# Nanobody design against a Paenibacillus PPM-type phosphatase domain

The target is a PPM-type phosphatase domain-containing protein from Paenibacillus, and the sequence used here may be just one domain of it. The site is made mostly of strands, from near both ends of the chain and from its middle, together with neighboring loops.

Target sequence: MGQDYITYKITDDSILFCVCDGVSQSFYGNLAAKYLGDSLLKFMSESDCFNSADSEVVKYKLSSGLQQMTAPATNMINHYELPSHIGGLFREVLEEKRLKGSETTFVCGKISYTADSNKGQITVAWLGDTAIRLFDHGTEIPGLVSGFSQWNRWSTCHGVMGEGPSILSMDLAKGSGGPNCIQIFTDGLMGYRNWKRYPENAELRQMIETSYNHVASDDVSFLEIRWN

Starting nanobody (VHH): ELQLVESGGGLVQAGGSLTVSCAASGFTFSNYIMGWSRQAPGKERELVAAITRGGIAVYADTVKGRFTISRDNAKNTLYLQMNSLKPEDTAMYYCAAVDPPVEGLRVELFDYWGQGTQVTVSG

Computed backbone of the complex, before any changes:
């Protein structure tokens, strides 16, 4: 059962997107993933938070929004009716997990770009270890690797956990000198958070290619957005 | 009257490339989100790519990395460049248009459609 949730909205000159990866050890992680994905998309639609080039402003407003999303999510989980065919010990285990809540990671963002002026902005926020790759015309821009802490996630009961969301916000420049592609995918490099040592660059490339080549498999979700 | 006319389809060998085009008339092309869909024999129609007025493109999971959608607002023309074609890409390809905003890549969200152009990938 996949616990990933991908949602996006296309407007006049922008795209809003969200990728959530439900935590399998939590209470029905897919519930948190869907709720948070939809809530983040609405938040980005209804506020100018992601229009800001100031990552500290984005982080502050997003953290406040995430906190406001928590109480309704707690209520949703408390009233979630387990399927009637679930009983016995398995039902008891699930009811114990309910008390701890549903959990998810997220990547969300906004890309605005008008070809007429060749002006735009990208803002990306993330919490967790979902892979994010940003490219400048085929050359990957380093430094967008998700944090490795297993504590970085959002909980229907506790809200933001771990170190809080990370933000990248930047203006998109005219010409070939700026980023033009973002790729977001789940489960591809998720195992690297448990590595005893960082792999060599060749090993890392092979692992990425292996996970990418599994895009047709049920275990990998992939979102690609390009702009010029 | 709004019209969308596709062209450029044909027979191509597996691994090859092909570009299909859509000529638009009867509306302000630059105000619309444009998209390409396809329908393979015996399959439901699926939307493969969409592009905003300003050129932000998003792609369905099944075609990522191989297809490029683009638009020329001055010529009222939409393009789909298809590379590394596979027999599974064989389908009727349709041009589509909708007033923004839209959520996701779903065929039922698009209001206007062309008649389609056939792409056949052999080998």
């Amino acid at each position: 059962m996949g616990q990933d949730y991908i949602t996006y909205k296309i407007t006049d000159d922008s795209i809003l997107f969200c990728v959530c990866d439900g935590v399998s050890q939590s209470f029905y992680g897919n519930l948190a993933a869907k709720y948070l994905g939809d809530s983040l998309l609405k938040f980005m639609s209804e506020s100018d938070c992601f229009n800001s080039a100031d990552s500290e402003v984005v982080k502050y407003k997003l953290s406040s929004g995430l906190q406001q999303m928590t109480a309704p999510a707690t209520n949703m989980i408390n009233h979630y009716e387990l399927p009637s065919h679930i009983g016995g010990l398995f039902r008891e285990v699930l009811e114990e997990k309910r008390l701890k809540g549903s959990e998810t990671t997220f990547v969300c963002g906004k890309i605005s770009y008008t070809a007429d002026s060749n002006k735009g902005q990208i803002t990306v926020a993330w919490l967790g270890d979902t892979a994010i790759r940003l490219f400048d015309h085929g050359t990957e821009i380093p430094g967008l690797v998700s944090g490795f802490s297993q504590w970085n996630r959002w909980s229907t009961c506790h809200g933001v956990m771990g170190e809080g969301p990370s933000i990248l916000s930047m203006d998109l420049a005219k010409g070939s000198g700026g980023p033009n592609c973002i790729q977001i995918f789940t489960d591809g490099l998720m195992g690297y958070r448990n590595w005893k040592r960082y792999p060599e660059n060749a090993e890392l490339r092979q692992m990425i290619e292996t996970s990418y080549n599994h895009v047709a498999s049920d275990d990998v979700s992939f979102l690609e957005i390009r702009w010029n | 009257e709004l019209q969308l006319v596709e062209s450029g389809g044909g027979l191509v060998q597996a691994g090859g490339s092909l570009t299909v085009s859509c000529a638009a008339s009867g509306f302000t092309f630059s105000n619309y989100i444009m998209g390409w869909s396809r329908q393979a024999p015996g399959k439901e129609r699926e939307l493969v790519a969409a592009i905003t007025r300003g050129g932000i493109a998003v792609y369905a999971d099944t075609v990522k990395g191989r297809f490029t959608i683009s638009r020329d607002n001055a010529k009222n023309t939409l393009y789909l460049q298809m590379n590394s074609l596979k027999p599974e890409d064989t389908a009727m390809y349709y041009c589509a248009a909708v007033d923004p905003p839209v959520e996701g890549l779903r065929v039922e969200l698009f209001d206007y459609w062309g008649q389609g152009t056939q792409v056949t990938v052999s080998g």

Numbering runs sequentially along each chain and follows no antibody scheme. Nothing here is measured at the bench: the structures and all effects on binding are computed.

In the starting model, the binder's CDR2 lies across a largely hydrophobic surface. Its I56 rests against target S14, I15, I111, S112, Y113 and W227, and its V58 against target Y8, I10 and I15. Backbone hydrogen bonds join binder A57 to target R226 and, in CDR3, binder V102 and G104 to target I10 and Y8. Each step mutates the current lead, initially this starting nanobody.

1. G54I with P101E is predicted to be very damaging. In CDR2, G54 only grazes target D13, Y113, T114 and A115, while P101 in CDR3 leans on target T11. The variant has no reliable pose, so its contacts cannot be read. A branched side chain may not fit where glycine sits, or the loss of proline may loosen CDR3.

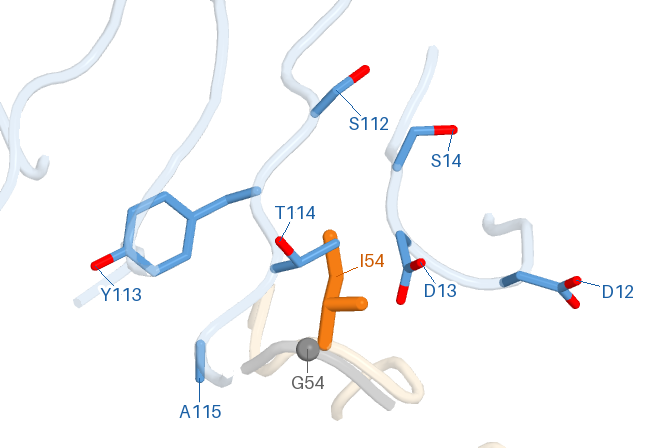
G54I laid onto the earlier pose, with the old residue in gray, the new side chain in orange and target residues, including D13, Y113, T114 and A115, in blue. Only one of the repeated predictions is pictured each time, with dashes for its possible hydrogen bonds; the discussion ignores those that don't recur across predictions.

2. With V58Y and Y59S, both in CDR2, predicted binding is much weaker. Binder V58 sits among target Y8, I10 and I15, and binder Y59 lies against target R226. The calculation cannot place the variant with confidence. Plausibly tyrosine overfills the first position while serine removes useful surface from the second.

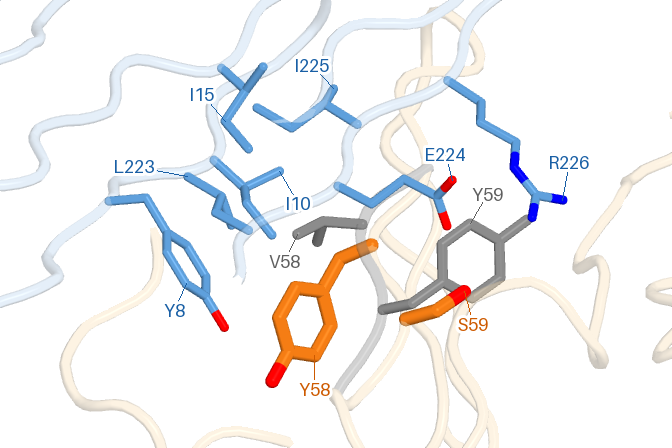
V58Y and Y59S superimposed on the earlier pose, near target Y8, I10, I15 and R226.

3. V58Y paired with E103Y is strongly disfavored by the calculation. Besides enlarging the residue facing target Y8, I10 and I15, this removes a CDR3 acid that lies against target K9. No dependable pose emerges. Tyrosine at binder position 58 is the suspect shared with step 2, though neither step tests it alone.

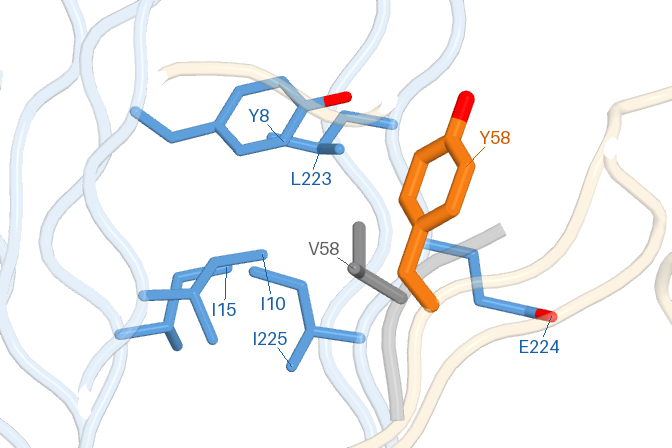
V58Y with target Y8, I10, I15, L223 and I225.

4. G55E, V58D and P101F together make the modelled interaction far weaker. In the lead, G55 skims target R226, W227 and N228, V58 occupies the hydrophobic patch, and P101 touches target T11. The variant's placement is too uncertain to interpret. Burying an aspartate among nonpolar side chains is usually costly, but either of the other mutations could contribute.

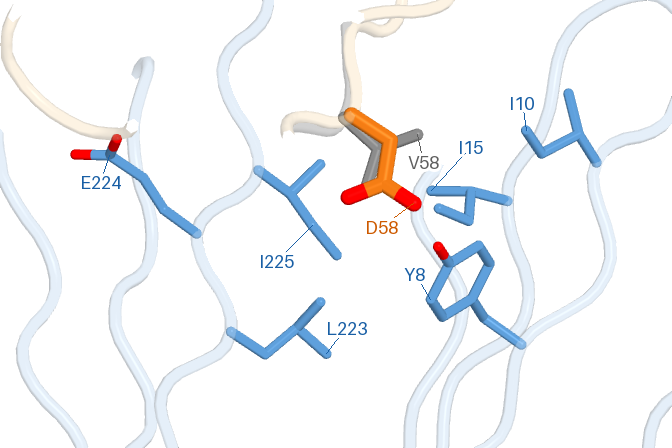
V58D laid onto the earlier pose, beside target Y8, I10 and I15.

5. V58I with E103D is predicted to be advantageous, and this variant becomes the current lead. Binder I58 keeps target Y8 and I15 and, although it loses its packing against I10, now reaches target L223 and I225. Binder D103 stays against target K9 and adds a salt bridge to it, while binder T52 gains contact with target I15. An extra methylene seems to fill the patch better, and the shorter acid may meet the lysine at a better angle. The gain could come from either or both.

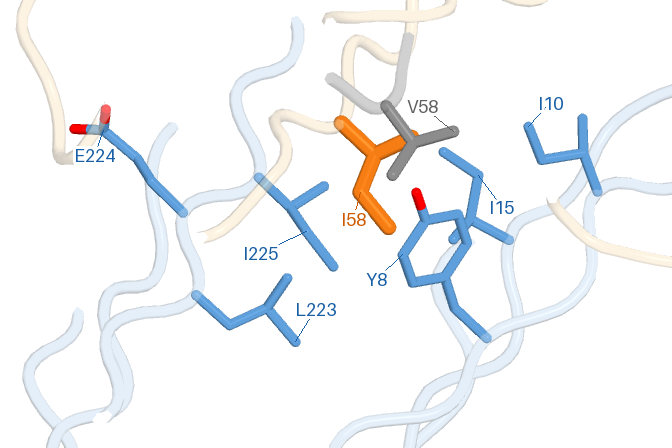
V58I among target Y8, I10, I15, L223 and I225.

6. R53W and I56Y leave predicted binding much weaker. In the current lead, R53 forms a salt bridge with target D13, having paired with D12 at the start. Binder I56 nestles among residues including target I15, I111, Y113 and W227. The variant lacks a trustworthy pose. Tryptophan cannot supply the positive charge, and tyrosine may be too large for the space that isoleucine fills.

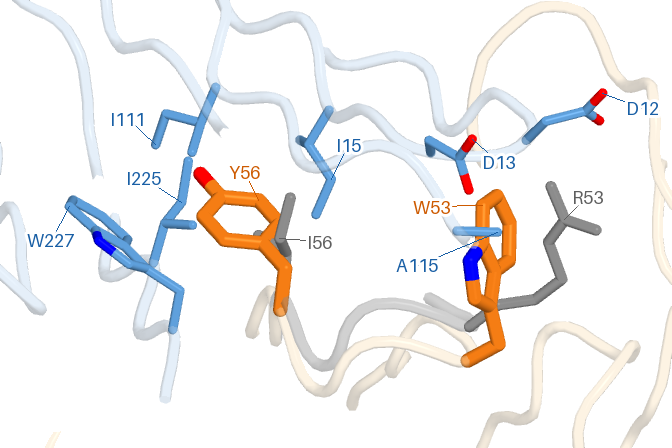
R53W and I56Y overlaid on the earlier pose, with target D12, D13, I15, I111 and W227.

7. The calculation heavily disfavors I33N, I58L and L109M in combination. Beforehand, I33 in CDR1 covers target I10, binder I58 fills its patch, and L109 in CDR3 has no persistent target contact. Afterwards there is no convincing placement. Asparagine would make a hydrophobic contact polar, and leucine branches differently from isoleucine, but this step cannot show that leucine alone is harmful.

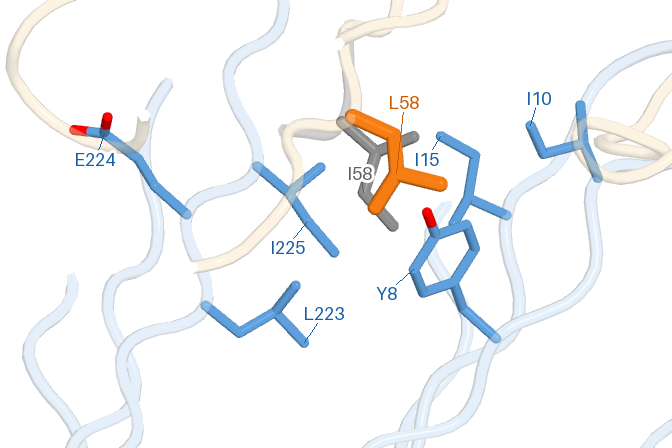
I58L superimposed on the earlier pose, facing target Y8, I15, L223 and I225.

8. I58Q with R106K is predicted to be severely damaging. Binder I58 lies against target Y8, I15, L223 and I225, whereas R106 in CDR3 makes no lasting contact. With no reliable model of the new complex, the likeliest inference is that a polar amide suits this nonpolar patch poorly.

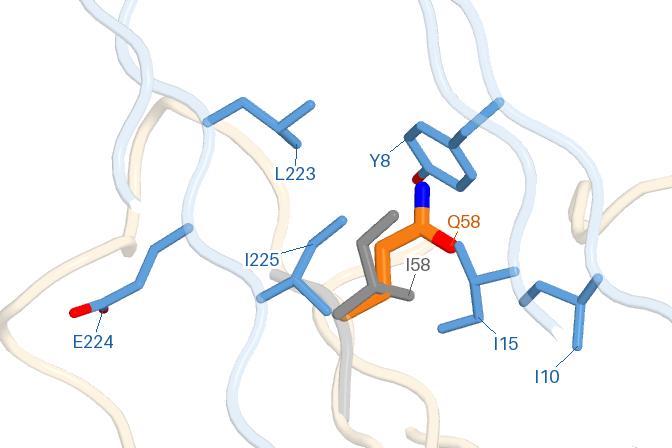
I58Q laid onto the earlier pose, near target Y8, I15, L223 and I225.

9. R53K and R106K are predicted to be tolerated, with no real change, so the lead stays. Binder R53 bridges to target D13, whereas K53 turns to target D12, lying against it with a salt bridge and a backbone hydrogen bond. Either cation appears to suit this acidic loop. Binder position 106 remains without a stable contact, and its tolerance of lysine here points to I58Q as the problem in step 8.

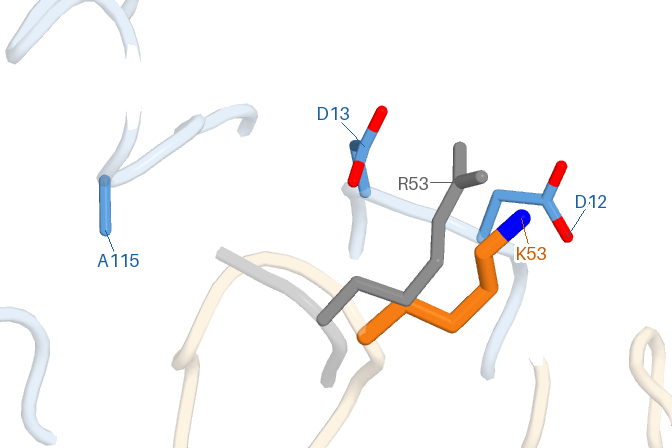
R53K beside target D12, D13 and A115.

10. After V102I and R106P, both in CDR3, predicted binding is about the same, and neither is carried forward. In this lead V102 only brushes target I10, and I102 has no consistent contact; nor does either residue at position 106. Binder I33 picks up target T11, while binder D103 loses its packing against target K9. These small shifts may offset each other.

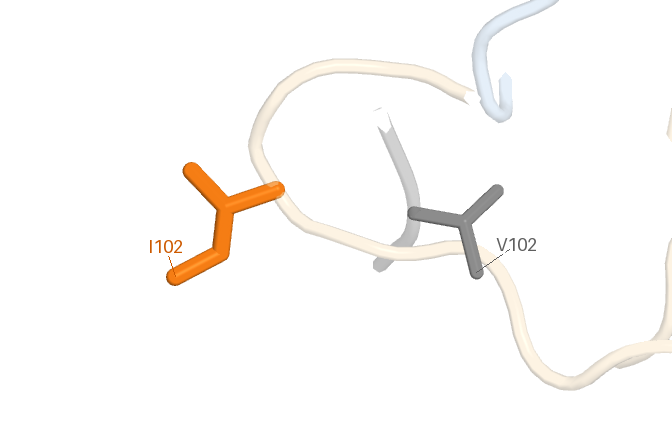
V102I with the old binder laid onto the new pose and no target residue near enough to draw.

11. With L105A and V107A, the modelled interaction gets stronger, giving a new lead. Binder L105, which touches target Y8 in the starting design, has no stable contact by this stage, and A105 just grazes target T7 and Y8. Binder position 107 has no regular partner before or after. Smaller side chains might let CDR3 settle more easily, but the contacts do not really explain the gain.

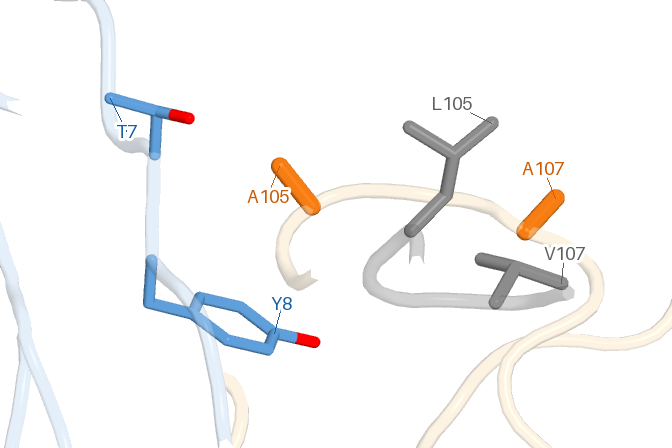
L105A and V107A with target T7 and Y8, the old binder overlaid on the new pose.

12. N31S with P100S is favored by the calculation, and both are kept. Position 31 in CDR1 makes no sustained contact with either side chain. In CDR3, P100 rests on target D12, a contact that S100 gives up, while binder I33 gains packing against target T11. Removing the proline may allow the loops to adjust, though its effect cannot be separated from that of N31S.

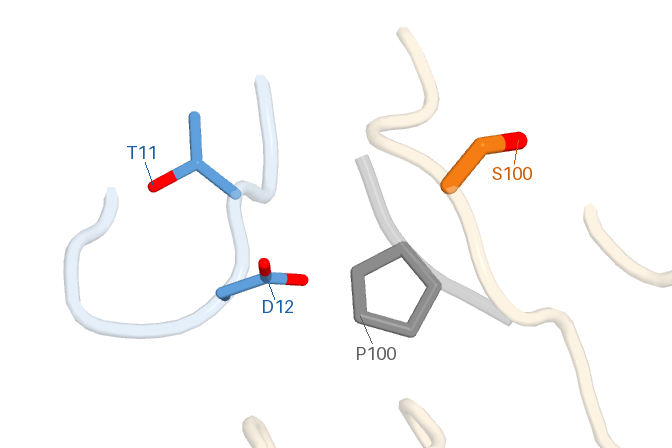
P100S near target T11 and D12.

13. G55V and I56Y make predicted binding far weaker. Binder G55 passes close to target R226, W227 and N228, and binder I56 sits against target I15, I111, S112, Y113 and W227. The variant cannot be placed reliably. Crowding is a reasonable guess, since both residues grow, and it agrees with steps 4 and 6, which also enlarge one of these positions.

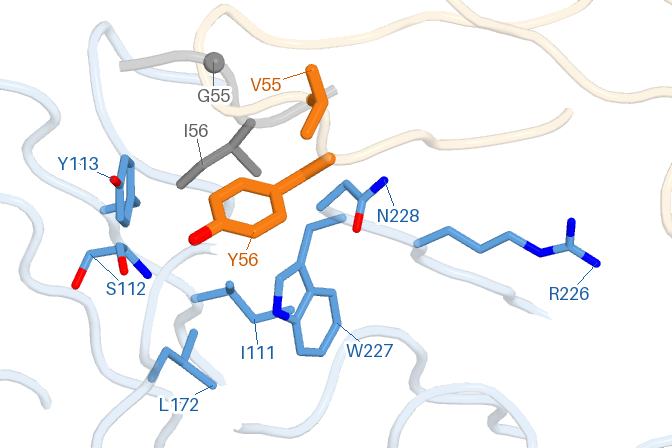
G55V and I56Y with target I111, Y113, R226, W227 and N228.

14. I58Y, P101S and G104Y are predicted to be highly damaging as a set. Binder I58 by now contacts target Y8, I10, I15, L223 and I225, while binder P101 meets target T11 and binder G104 lightly touches target Y8. No credible pose is found, as with the earlier variants carrying Y58. The CDR3 mutations may add to the harm, since replacing proline and glycine alters the conformations a loop prefers.

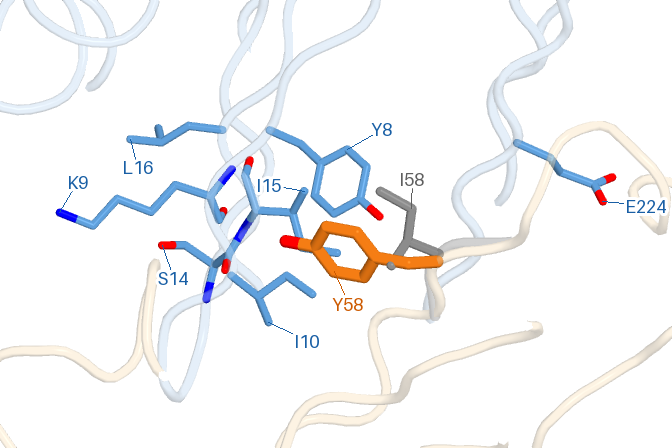
I58Y superimposed on the earlier pose, with target Y8, I10, I15 and E224.

15. V98T, D99S and A107V give stronger predicted binding, and the variant takes over as the current lead. Binder S99 just reaches target D12, where D99 has no stable contact; binder positions 98 and 107 have none either way. Removing a negative charge near the target's acidic loop may help, but the contacts offer little evidence. A107V restores the starting valine, so the alanine from step 11 appears dispensable.

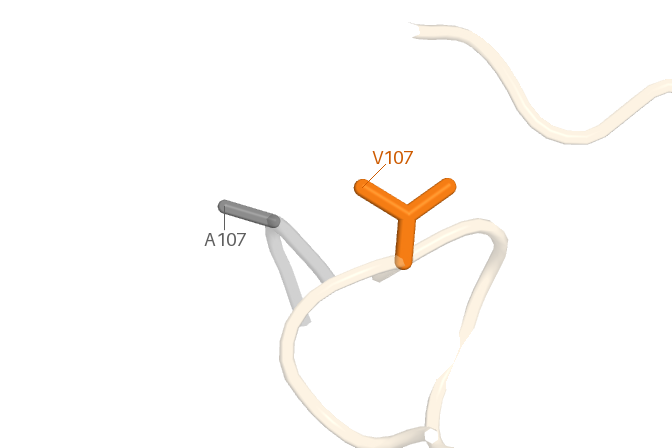
A107V with the old binder superimposed on the new pose and no target residue within drawing distance.

16. With I58M, V102W and D103Q, the modelled interaction gets much weaker, and the lead is unchanged. Binder M58 retains target Y8, I15, L223 and I225 but loses I10. Binder W102 still touches target I10, though without the backbone hydrogen bond that V102 makes. Binder Q103 loses the salt bridge and only skims target K9. A new contact between binder L47 and target Y8 does not compensate, and any of these losses could be responsible.

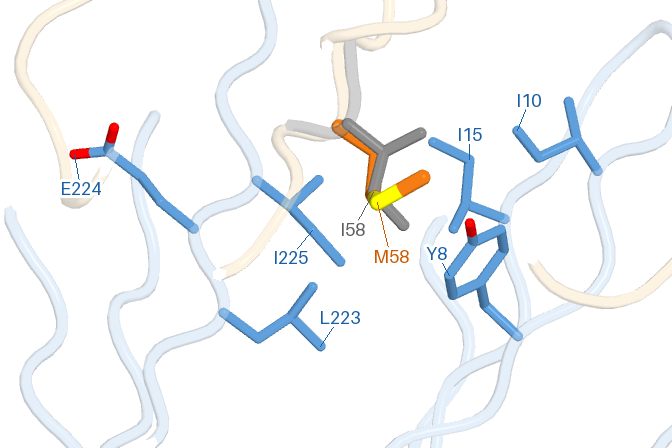
I58M among target Y8, I10, I15, L223 and I225.

The best design overall is the lead from step 15, whose predicted binding is much stronger than that of the start and whose interface is modelled with confidence. It carries N31S, V58I, V98T, D99S, P100S, E103D and L105A.

Final sequence: ELQLVESGGGLVQAGGSLTVSCAASGFTFSSYIMGWSRQAPGKERELVAAITRGGIAIYADTVKGRFTISRDNAKNTLYLQMNSLKPEDTAMYYCAATSSPVDGARVELFDYWGQGTQVTVSG

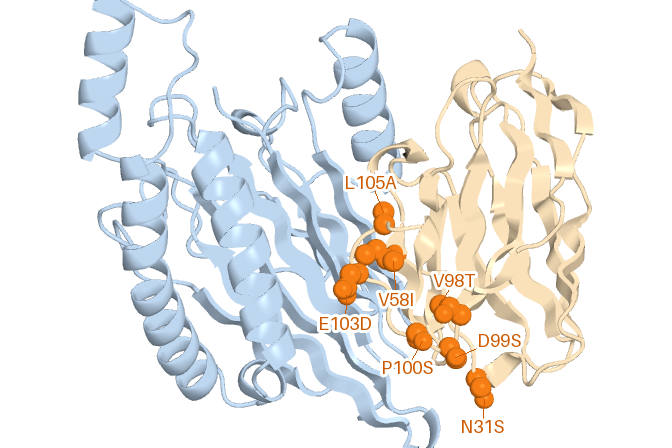
The whole final complex, with the target in pale blue, the binder in pale orange and the side chains that differ from the start as orange spheres.

Against this target, the predictions favor a hydrophobic core built from medium-sized aliphatic side chains. Binder I56 fits against target I15, I111, Y113 and W227, binder I58 spans target Y8, I10, I15, L223 and I225, and binder I33 covers target I10 through D12. At the rim they favor complementary charges: arginine or lysine at binder position 53 for target D12 or D13, and an acid at binder position 103, where aspartate bridges to target K9.

Backbone pairing holds this arrangement in the model, with binder A57 and Y59 bonded to target R226 and E224, and binder V102 and G104 to target I10 and Y8. The framework contributes too, notably binder K64 against target I208, Y212 and F222. Small side chains at binder positions 99, 100 and 105 accompany predicted gains, for reasons that remain unclear.

The calculation disfavors variants with aromatic, polar or charged residues at binder position 58, and even leucine and methionine appear there only in much poorer designs. It also disfavors those that enlarge binder G54, G55 or I56, or replace P101. Because all these mutations come in combinations, they are patterns to avoid and do not establish a verdict on any single substitution.